# Editing an antibody Fv against a Nocardia TOBE domain-containing protein

Target, a TOBE domain-containing protein from Nocardia: MLVTLLTDMPTGKSGMVRSHGGEWPAVWVGTSPGVGGVQYDVEIEVDDEHSKIEVCGSNSPREGIYLKDEGLKVCGTVNTVYEDGIIALDLKPGNLLLEIQSQSSEMHVGQVVCVSPSVISIFPTGI

Starting Fv, numbered sequentially along each chain: VH: EVQLVQSGAEVKKPGASVKVSCKASGYNITFELHHWVRQAPGQGLEWIGYIPLLIDQRTYRRKFQGRVTMTADTSTSTVYMELSSLRSEDTAVYYCARPDQDLGFQIILDYWGQGTLVTVSS VL: DVQVTQSPSSLSASVGDRVTITCRSSQSLTDIDGDKFLSWYLHKPGKAPQLLIYEASNRASGVPDRFSGSGSGTDFTLTISSLQPEDFATYYCQQIFQPPITFGQGTKVEIK

The predicted pose of the binder on its target:
Amino acid sequence: MLVTLLTDMPTGKSGMVRSHGGEWPAVWVGTSPGVGGVQYDVEIEVDDEHSKIEVCGSNSPREGIYLKDEGLKVCGTVNTVYEDGIIALDLKPGNLLLEIQSQSSEMHVGQVVCVSPSVISIFPTGI
Amino acid sequence: EVQLVQSGAEVKKPGASVKVSCKASGYNITFELHHWVRQAPGQGLEWIGYIPLLIDQRTYRRKFQGRVTMTADTSTSTVYMELSSLRSEDTAVYYCARPDQDLGFQIILDYWGQGTLVTVSS
Amino acid sequence: DVQVTQSPSSLSASVGDRVTITCRSSQSLTDIDGDKFLSWYLHKPGKAPQLLIYEASNRASGVPDRFSGSGSGTDFTLTISSLQPEDFATYYCQQIFQPPITFGQGTKVEIK
Repeated sequence: MLVTLLTDMPTGKSGMVRSHGGEWPAVWVGTSPGVGGVQYDVEIEVDDEHSKIEVCGSNSPREGIYLKDEGLKVCGTVNTVYEDGIIALDLKPGNLLLEIQSQSSEMHVGQVVCVSPSVISIFPTGI
Repeated sequence: EVQLVQSGAEVKKPGASVKVSCKASGYNITFELHHWVRQAPGQGLEWIGYIPLLIDQRTYRRKFQGRVTMTADTSTSTVYMELSSLRSEDTAVYYCARPDQDLGFQIILDYWGQGTLVTVSS
Repeated sequence: DVQVTQSPSSLSASVGDRVTITCRSSQSLTDIDGDKFLSWYLHKPGKAPQLLIYEASNRASGVPDRFSGSGSGTDFTLTISSLQPEDFATYYCQQIFQPPITFGQGTKVEIK
């Protein structure tokens, strides 16, 4: 997905970033320092394994990454349900792989689901 | 209702420091990006910087680097800006502000404190 | 750094006049998605600044429809279609594309 860094972000450091539709805090884990004002094609990682996956109802946000009154939210449409409890989310734009832990609810392709991570990490791809 | 209430006016001597408070109500300050803006007499609006509380990075305008520190106390829902090594040109009204999250981008400043006059005189 | 420059610095107008203020940026404020990173504020002495327009053309909540914004790229315009007595103030554009966030120098609208 395309992300603009709002400030210089050394490797392992946090900063505010902008994607389609909003700004949110992220950790830059690229091997080279991220440059403020530059747009990167990035992959996204949520390293908070304890986040509960919520199926979004009519009152939930659409796909995307948000900073709201209740914290960070990453919402996507289920694109693929793999065996062994892994799903792929389409964030429109971007993809996220999540491990479903202890979820008894059936996940279906086409559902919009959200996760509330403590930290979002980003790293550049194809550069 | 979102409200930002700032500390009262201050008179300081050159070389001193000032710490302006911005007490927030109606929201959780942890999840908001708070900005500070000032206006010197006869001058335009000048952005000082912002503080995101979820991360350990502060963004300041270069002219304030080394003189400004932005902090917060979540237990009192208060954001602070401290400006050190004060000069007469730092005489200004200082505003805290935050975006409306419903407007999408977190740099669009829809909520403002009432302002704090800081006067620096010998 | 991204700079914004307003024109004019001041103007005199009468109630009912159409007022136009321009803002020019040192670089494009329109991104690849078409989002426009410019806001307009009204400021009166003794009061906090008030958001009027965000994303170049969207009115903030409670802002009368006589205020309109337009433009893209580097050139933006605030228009007041029929000036009212409460509209005599200083107006600022602000680029929100990236830090440092910068304001125009202001345009003072005075009663004629």

Every structure here was predicted, and every binding outcome was computed from those structures rather than measured.

## Heavy Tyr50Pro and Phe105Tyr

Heavy Tyr50Pro and Phe105Tyr, applied to the starting Fv, yielded a predicted looser binder. In CDR-H2, Tyr50 had rested against target Met16, whereas proline made no lasting contact, and nearby heavy Pro52 also lost Met16. In CDR-H3, Tyr105 kept the phenylalanine's contacts with target Arg18 and Gly21 through Glu23, adding a hydrogen bond to the Gly21 backbone.

Proline removes the aromatic ring and constrains the backbone, making it the likelier cause, although it was not tested alone. The start remained the parent sequence, the best design so far.

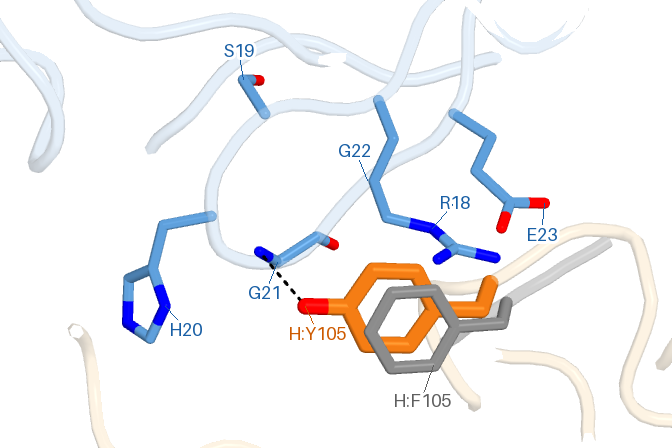
Heavy Phe105Tyr, with the old side chain in gray, the new one in orange and target Arg18 through Glu23 in blue. Throughout, dashed lines are the polar contacts of just the one model drawn; a bond that most other predictions lack is treated as absent in the text.

## Heavy Phe31Arg and Pro52Arg

With heavy Phe31Arg and Pro52Arg, predicted affinity fell sharply. Phe31 in CDR-H1 had lain against the target loop of Asp69, Glu70 and Gly71, and Pro52 against target Met16. The variant could not be placed reliably, so its contacts were unknown. Arginine might seem suited to an acidic loop, but losing the ring, or putting a charge beside methionine, may have cost too much. Both edits were dropped.

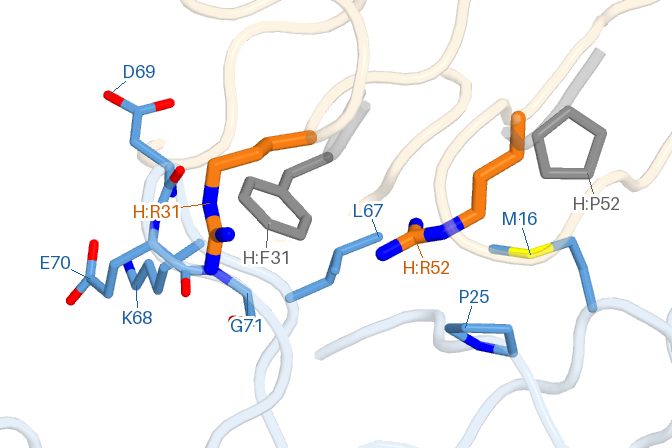
Heavy Phe31Arg and Pro52Arg laid onto the parent's pose, near target Met16, Pro25 and Leu67 through Gly71.

## Heavy Phe31Leu

Here heavy Phe31Leu lowered predicted binding. Leucine still touched target Asp69 through Gly71, but heavy Gln101 lost its hydrogen bond to the target Leu67 backbone, and heavy Ile107 left target Glu23. A flat ring may seat this loop better than a branched side chain does. Phe31 stayed.

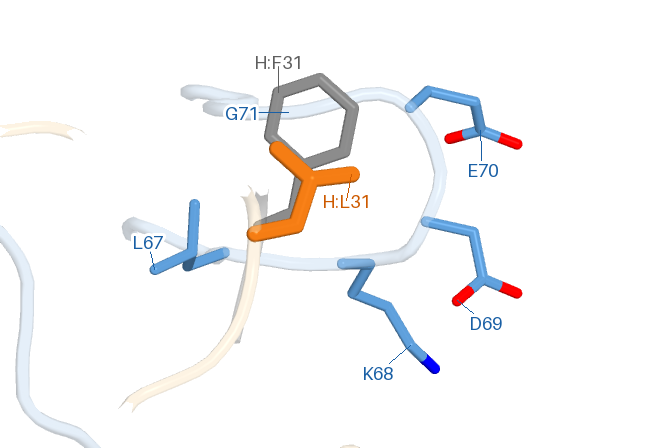
Heavy Phe31Leu beside target Leu67 through Gly71.

## Light Asp33Tyr, Phe37Trp and Ile96Trp

The computed effect of light Asp33Tyr, Phe37Trp and Ile96Trp on binding was neutral. Tyr33 stayed against target His20 but traded its hydrogen bond there for one to the target Leu2 backbone. Both tryptophans preserved contacts with target Arg18, and Trp96 added a hydrogen bond to target Glu23. Heavy Phe105, however, lost Arg18. Gains and losses may have cancelled, and the parent sequence stood.

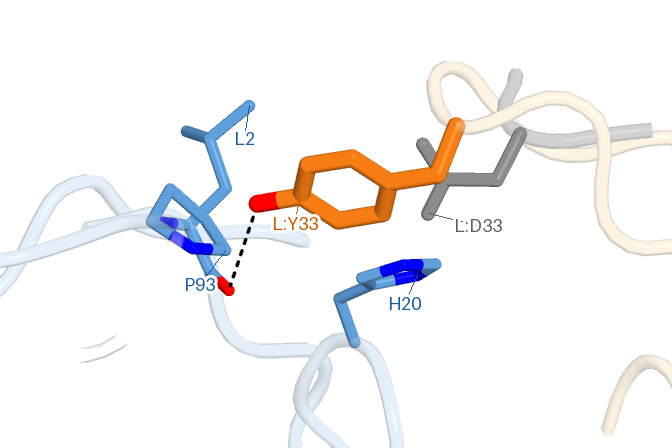
Light Asp33Tyr with target Leu2, His20 and Pro93.

## Heavy Gln101Lys

The heavy Gln101Lys variant was expected to bind much as the parent sequence did. In CDR-H3, glutamine had touched target Lys68 and hydrogen-bonded to the backbones of Leu67 and Asp69. Lysine lost the Asp69 bond, kept the other and lay along Leu67 and Lys68. Its charge found no salt bridge on the acidic loop, and the edit was not kept.

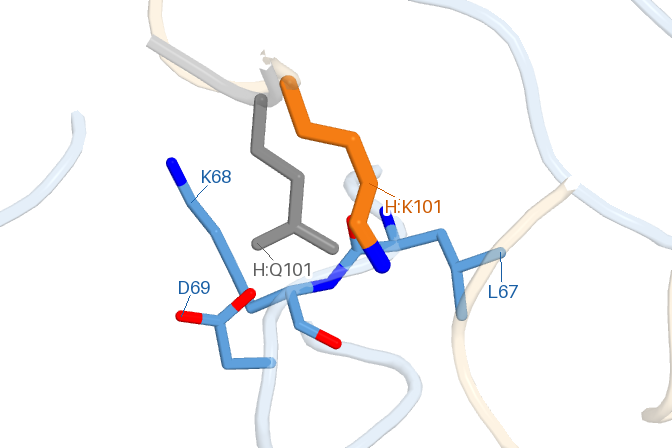
Heavy Gln101Lys with target Leu67, Lys68 and Asp69.

## Heavy Phe31Lys and Phe105Lys

Heavy Phe31Lys and Phe105Lys together yielded a far looser binder in the prediction. The rings had covered separate target patches, around Gly71 and Gly21, and no trustworthy arrangement emerged for the variant. Glycine leaves backbone exposed for a ring to lie on, a role that flexible, charged lysine probably filled poorly. Neither edit could be blamed individually, and both were discarded.

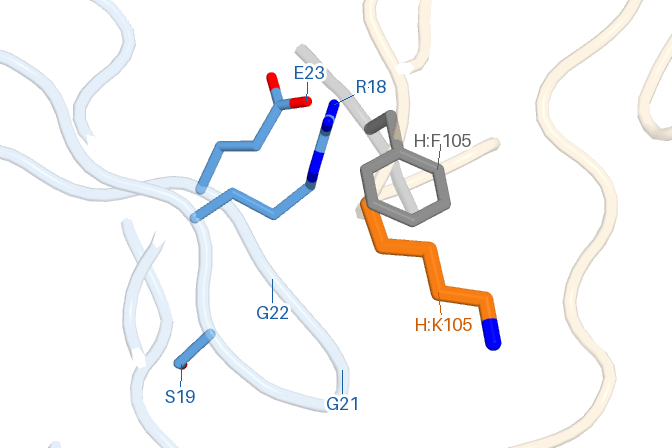
Heavy Phe105Lys near target Arg18, Gly21, Gly22 and Glu23.

## Heavy Thr59Asn

With heavy Thr59Asn, modelled affinity stayed about where it was. Threonine in CDR-H2 had leaned on target Thr7, which asparagine only grazed. Heavy Gln57 settled against Thr7, perhaps compensating. The parent sequence kept threonine.

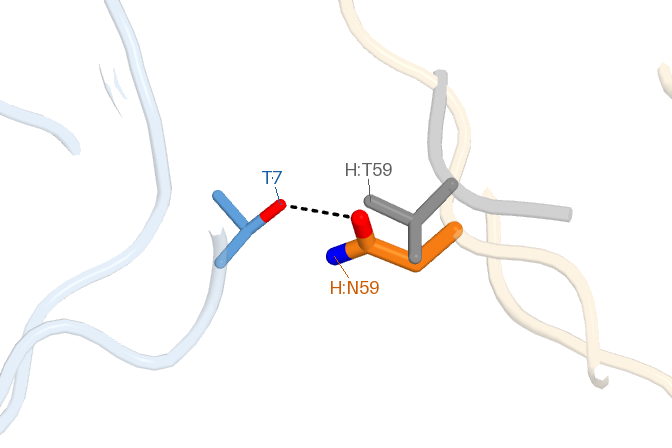
Heavy Thr59Asn beside target Thr7.

## Heavy Gln101Asn and light Phe97Leu

Here heavy Gln101Asn and light Phe97Leu kept predicted binding steady. The shorter asparagine gave up glutamine's bonds to the target backbone, but touched Lys68 and hydrogen-bonded to Asp69. Light residue 97 bonded to target Arg18 through its own backbone, which probably explains why leucine could stand in. Neither edit was carried forward.

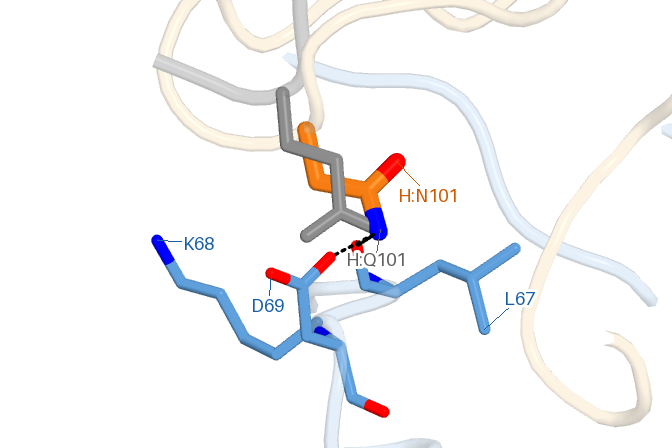
Heavy Gln101Asn with target Leu67 through Asp69.

## Heavy Gln101Asn alone

The effect of heavy Gln101Asn alone on predicted binding was neutral. Asparagine again met target Lys68 and bonded to Asp69. This suggested that the preceding pair had not concealed a gain offset by a loss. The parent sequence was unchanged.

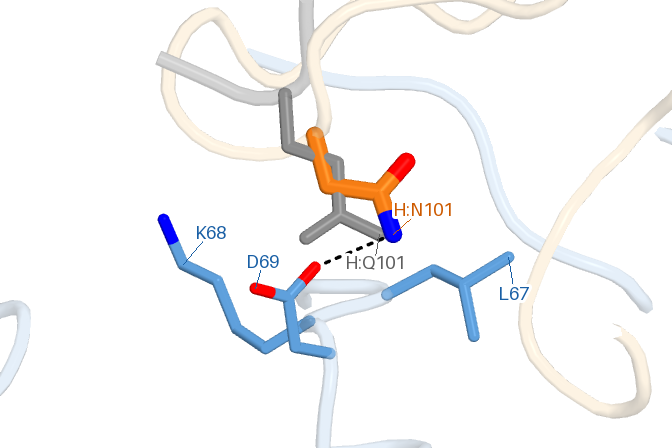
Heavy Gln101Asn beside target Leu67, Lys68 and Asp69.

## Heavy Phe105Tyr with light Asp35Tyr and Phe37Leu

The variant with heavy Phe105Tyr and light Asp35Tyr and Phe37Leu was expected to bind about as avidly as the parent sequence. Heavy Tyr105 retained target Gly21 and Glu23 but lost Arg18 and Gly22. Light Tyr35 touched and hydrogen-bonded to target His20, where aspartate had made no stable contact, and light Leu37 still met Arg18.

None was kept, but the tolerance of Tyr105 here added to the suspicion that heavy Tyr50Pro had harmed the first variant.

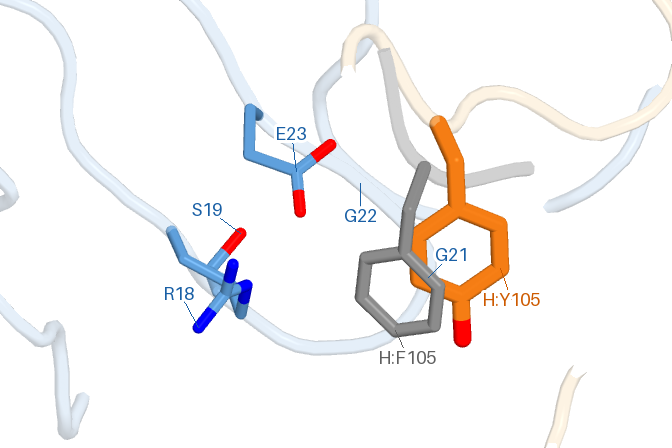
Heavy Phe105Tyr near target Arg18, Gly21, Gly22 and Glu23.

## Heavy Phe31Tyr and Asp102Gly

Heavy Phe31Tyr and Asp102Gly yielded a binder predicted to be equivalent to the parent sequence. Tyrosine covered target Asp69 through Gly71 as phenylalanine had, consistent with a preference for a ring. Glycine removed only a glancing contact with target Lys68. Neither edit was adopted.

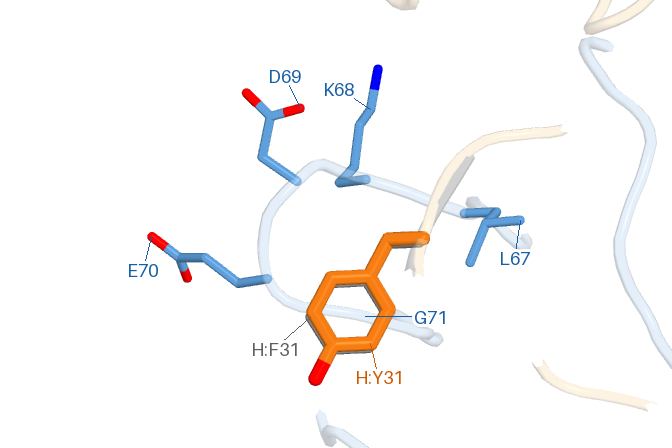
Heavy Phe31Tyr beside target Leu67 through Gly71.

## Light Gln98Leu

With light Gln98Leu, predicted affinity rose. Glutamine in CDR-L3 had only brushed target Gly37, while leucine nestled against both Gly37 and Leu6. A nonpolar side chain probably buried this surface more favorably than an amide could. As the sole edit, it could take the credit, and it entered the parent sequence.

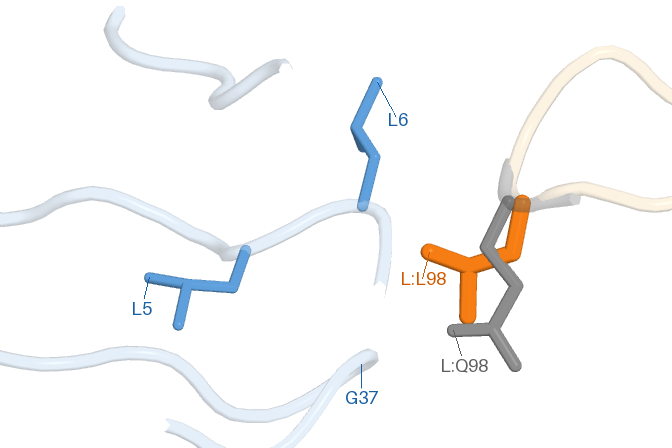
Light Gln98Leu with target Leu5, Leu6 and Gly37.

## Heavy Glu32Val and Gln101Asp

Here heavy Glu32Val and Gln101Asp raised predicted binding over the new parent sequence. Glu32 had held a negative charge near target Asp69; valine removed it and made little contact. Heavy Arg98 gained a salt bridge to Asp69.

Asp101 hydrogen-bonded with target Lys68 and the Asp69 backbone, but brought its own negative charge near Asp69 and Glu70. Relief of repulsion at position 32 was therefore a plausible but unproven explanation. Both edits were carried forward.

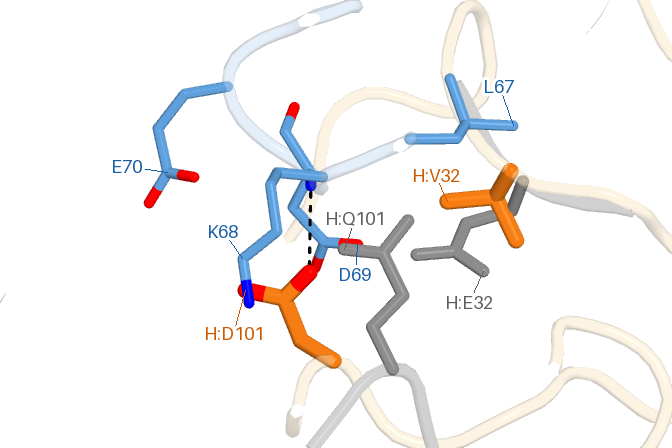
Heavy Gln101Asp and Glu32Val near target Leu67 through Glu70.

## Heavy Pro52Phe, Asp101Gln and Ile107Ala

The effect of heavy Pro52Phe, Asp101Gln and Ile107Ala on modelled binding was favorable. Proline had touched only target Met16, whereas phenylalanine also reached Pro25 and Leu67, spanning a hydrophobic patch. Restoring Gln101 removed a negative charge beside the acidic loop and gave a hydrogen bond to target Asp69.

Ala107 largely gave up isoleucine's contact with target Glu23, while heavy Gly104 and Gln106 gained hydrogen bonds to that residue's backbone. Heavy Asp102 also formed a salt bridge with target Lys68. Broader packing and reduced repulsion may both have helped, but their shares could not be separated. All three edits joined the parent sequence.

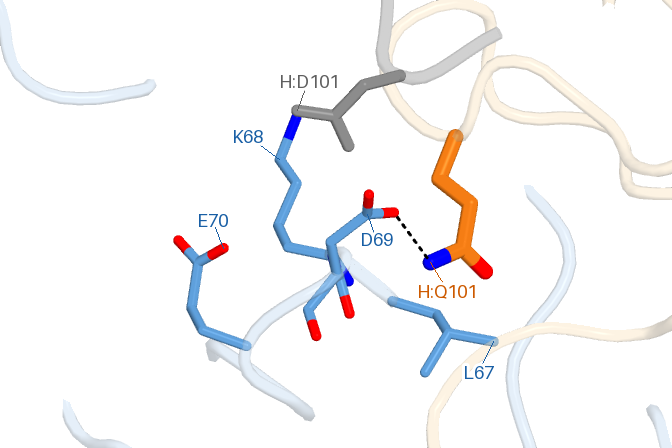
Heavy Asp101Gln beside target Leu67 through Glu70.

## Heavy Gln101Asn and light Phe97Leu, revisited

The heavy Gln101Asn and light Phe97Leu variant was expected to bind much like the updated parent sequence. Asparagine lost the bond to the target Lys68 backbone but kept glutamine's other contacts, and the Leu97 backbone still bonded to target Arg18. Neither edit was retained.

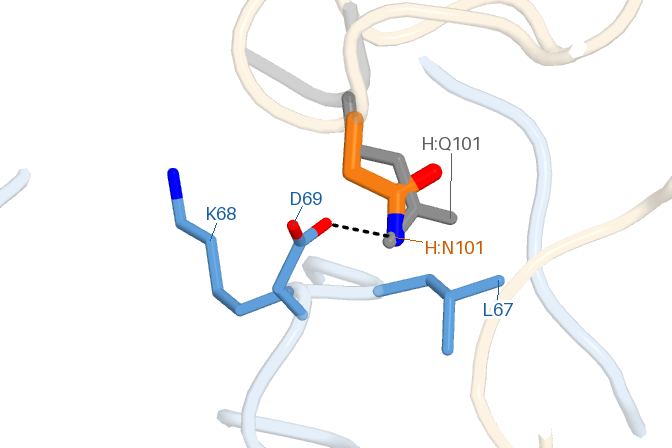
Heavy Gln101Asn near target Leu67 through Asp69.

## The resulting design and what the target wants

The best design carried light Gln98Leu and heavy Glu32Val, Pro52Phe and Ile107Ala, with heavy position 101 back at glutamine. Its interface was confidently modelled, and its predicted binding was far better than the start's.

Its sequence: VH: EVQLVQSGAEVKKPGASVKVSCKASGYNITFVLHHWVRQAPGQGLEWIGYIFLLIDQRTYRRKFQGRVTMTADTSTSTVYMELSSLRSEDTAVYYCARPDQDLGFQAILDYWGQGTLVTVSS VL: DVQVTQSPSSLSASVGDRVTITCRSSQSLTDIDGDKFLSWYLHKPGKAPQLLIYEASNRASGVPDRFSGSGSGTDFTLTISSLQPEDFATYYCQQIFLPPITFGQGTKVEIK

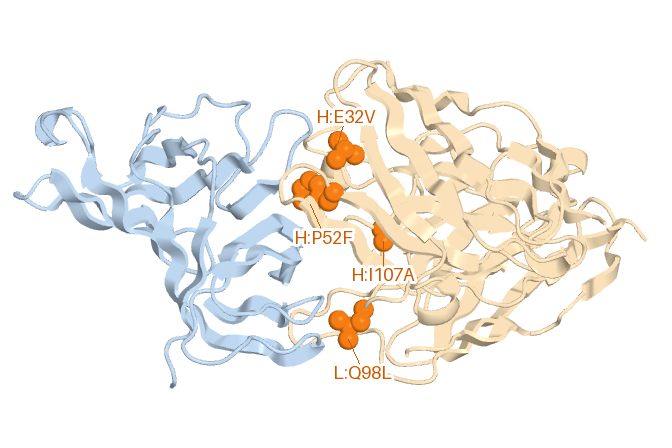
The whole complex, with the target pale blue, the binder pale orange and side chains that differ from the start as orange spheres.

The predictions favored aromatic rings at three heavy positions: 31 against target Asp69 through Gly71, 52 across Met16, Pro25 and Leu67, and 105 over Arg18 and Gly21 through Glu23. They also favored leucine at light 98, against target Leu6 and Gly37, the only gain traced to a single edit.

Polar contacts completed the modelled interface. Heavy Arg98 and Asp102 paired with target Asp69 and Lys68, while the backbones of light 96 and 97 held target Arg18 with each side chain tried. Heavy 101 accepted glutamine, asparagine or lysine, and extra aromatic bulk around target His20 brought no evident benefit.

The predictions argued against leucine at heavy 31. Less directly, because the edits came in groups, they also disfavored proline at heavy 50, positive charges at heavy 31, 52 and 105, and acidic side chains at heavy 32 or 101, close to target Asp69.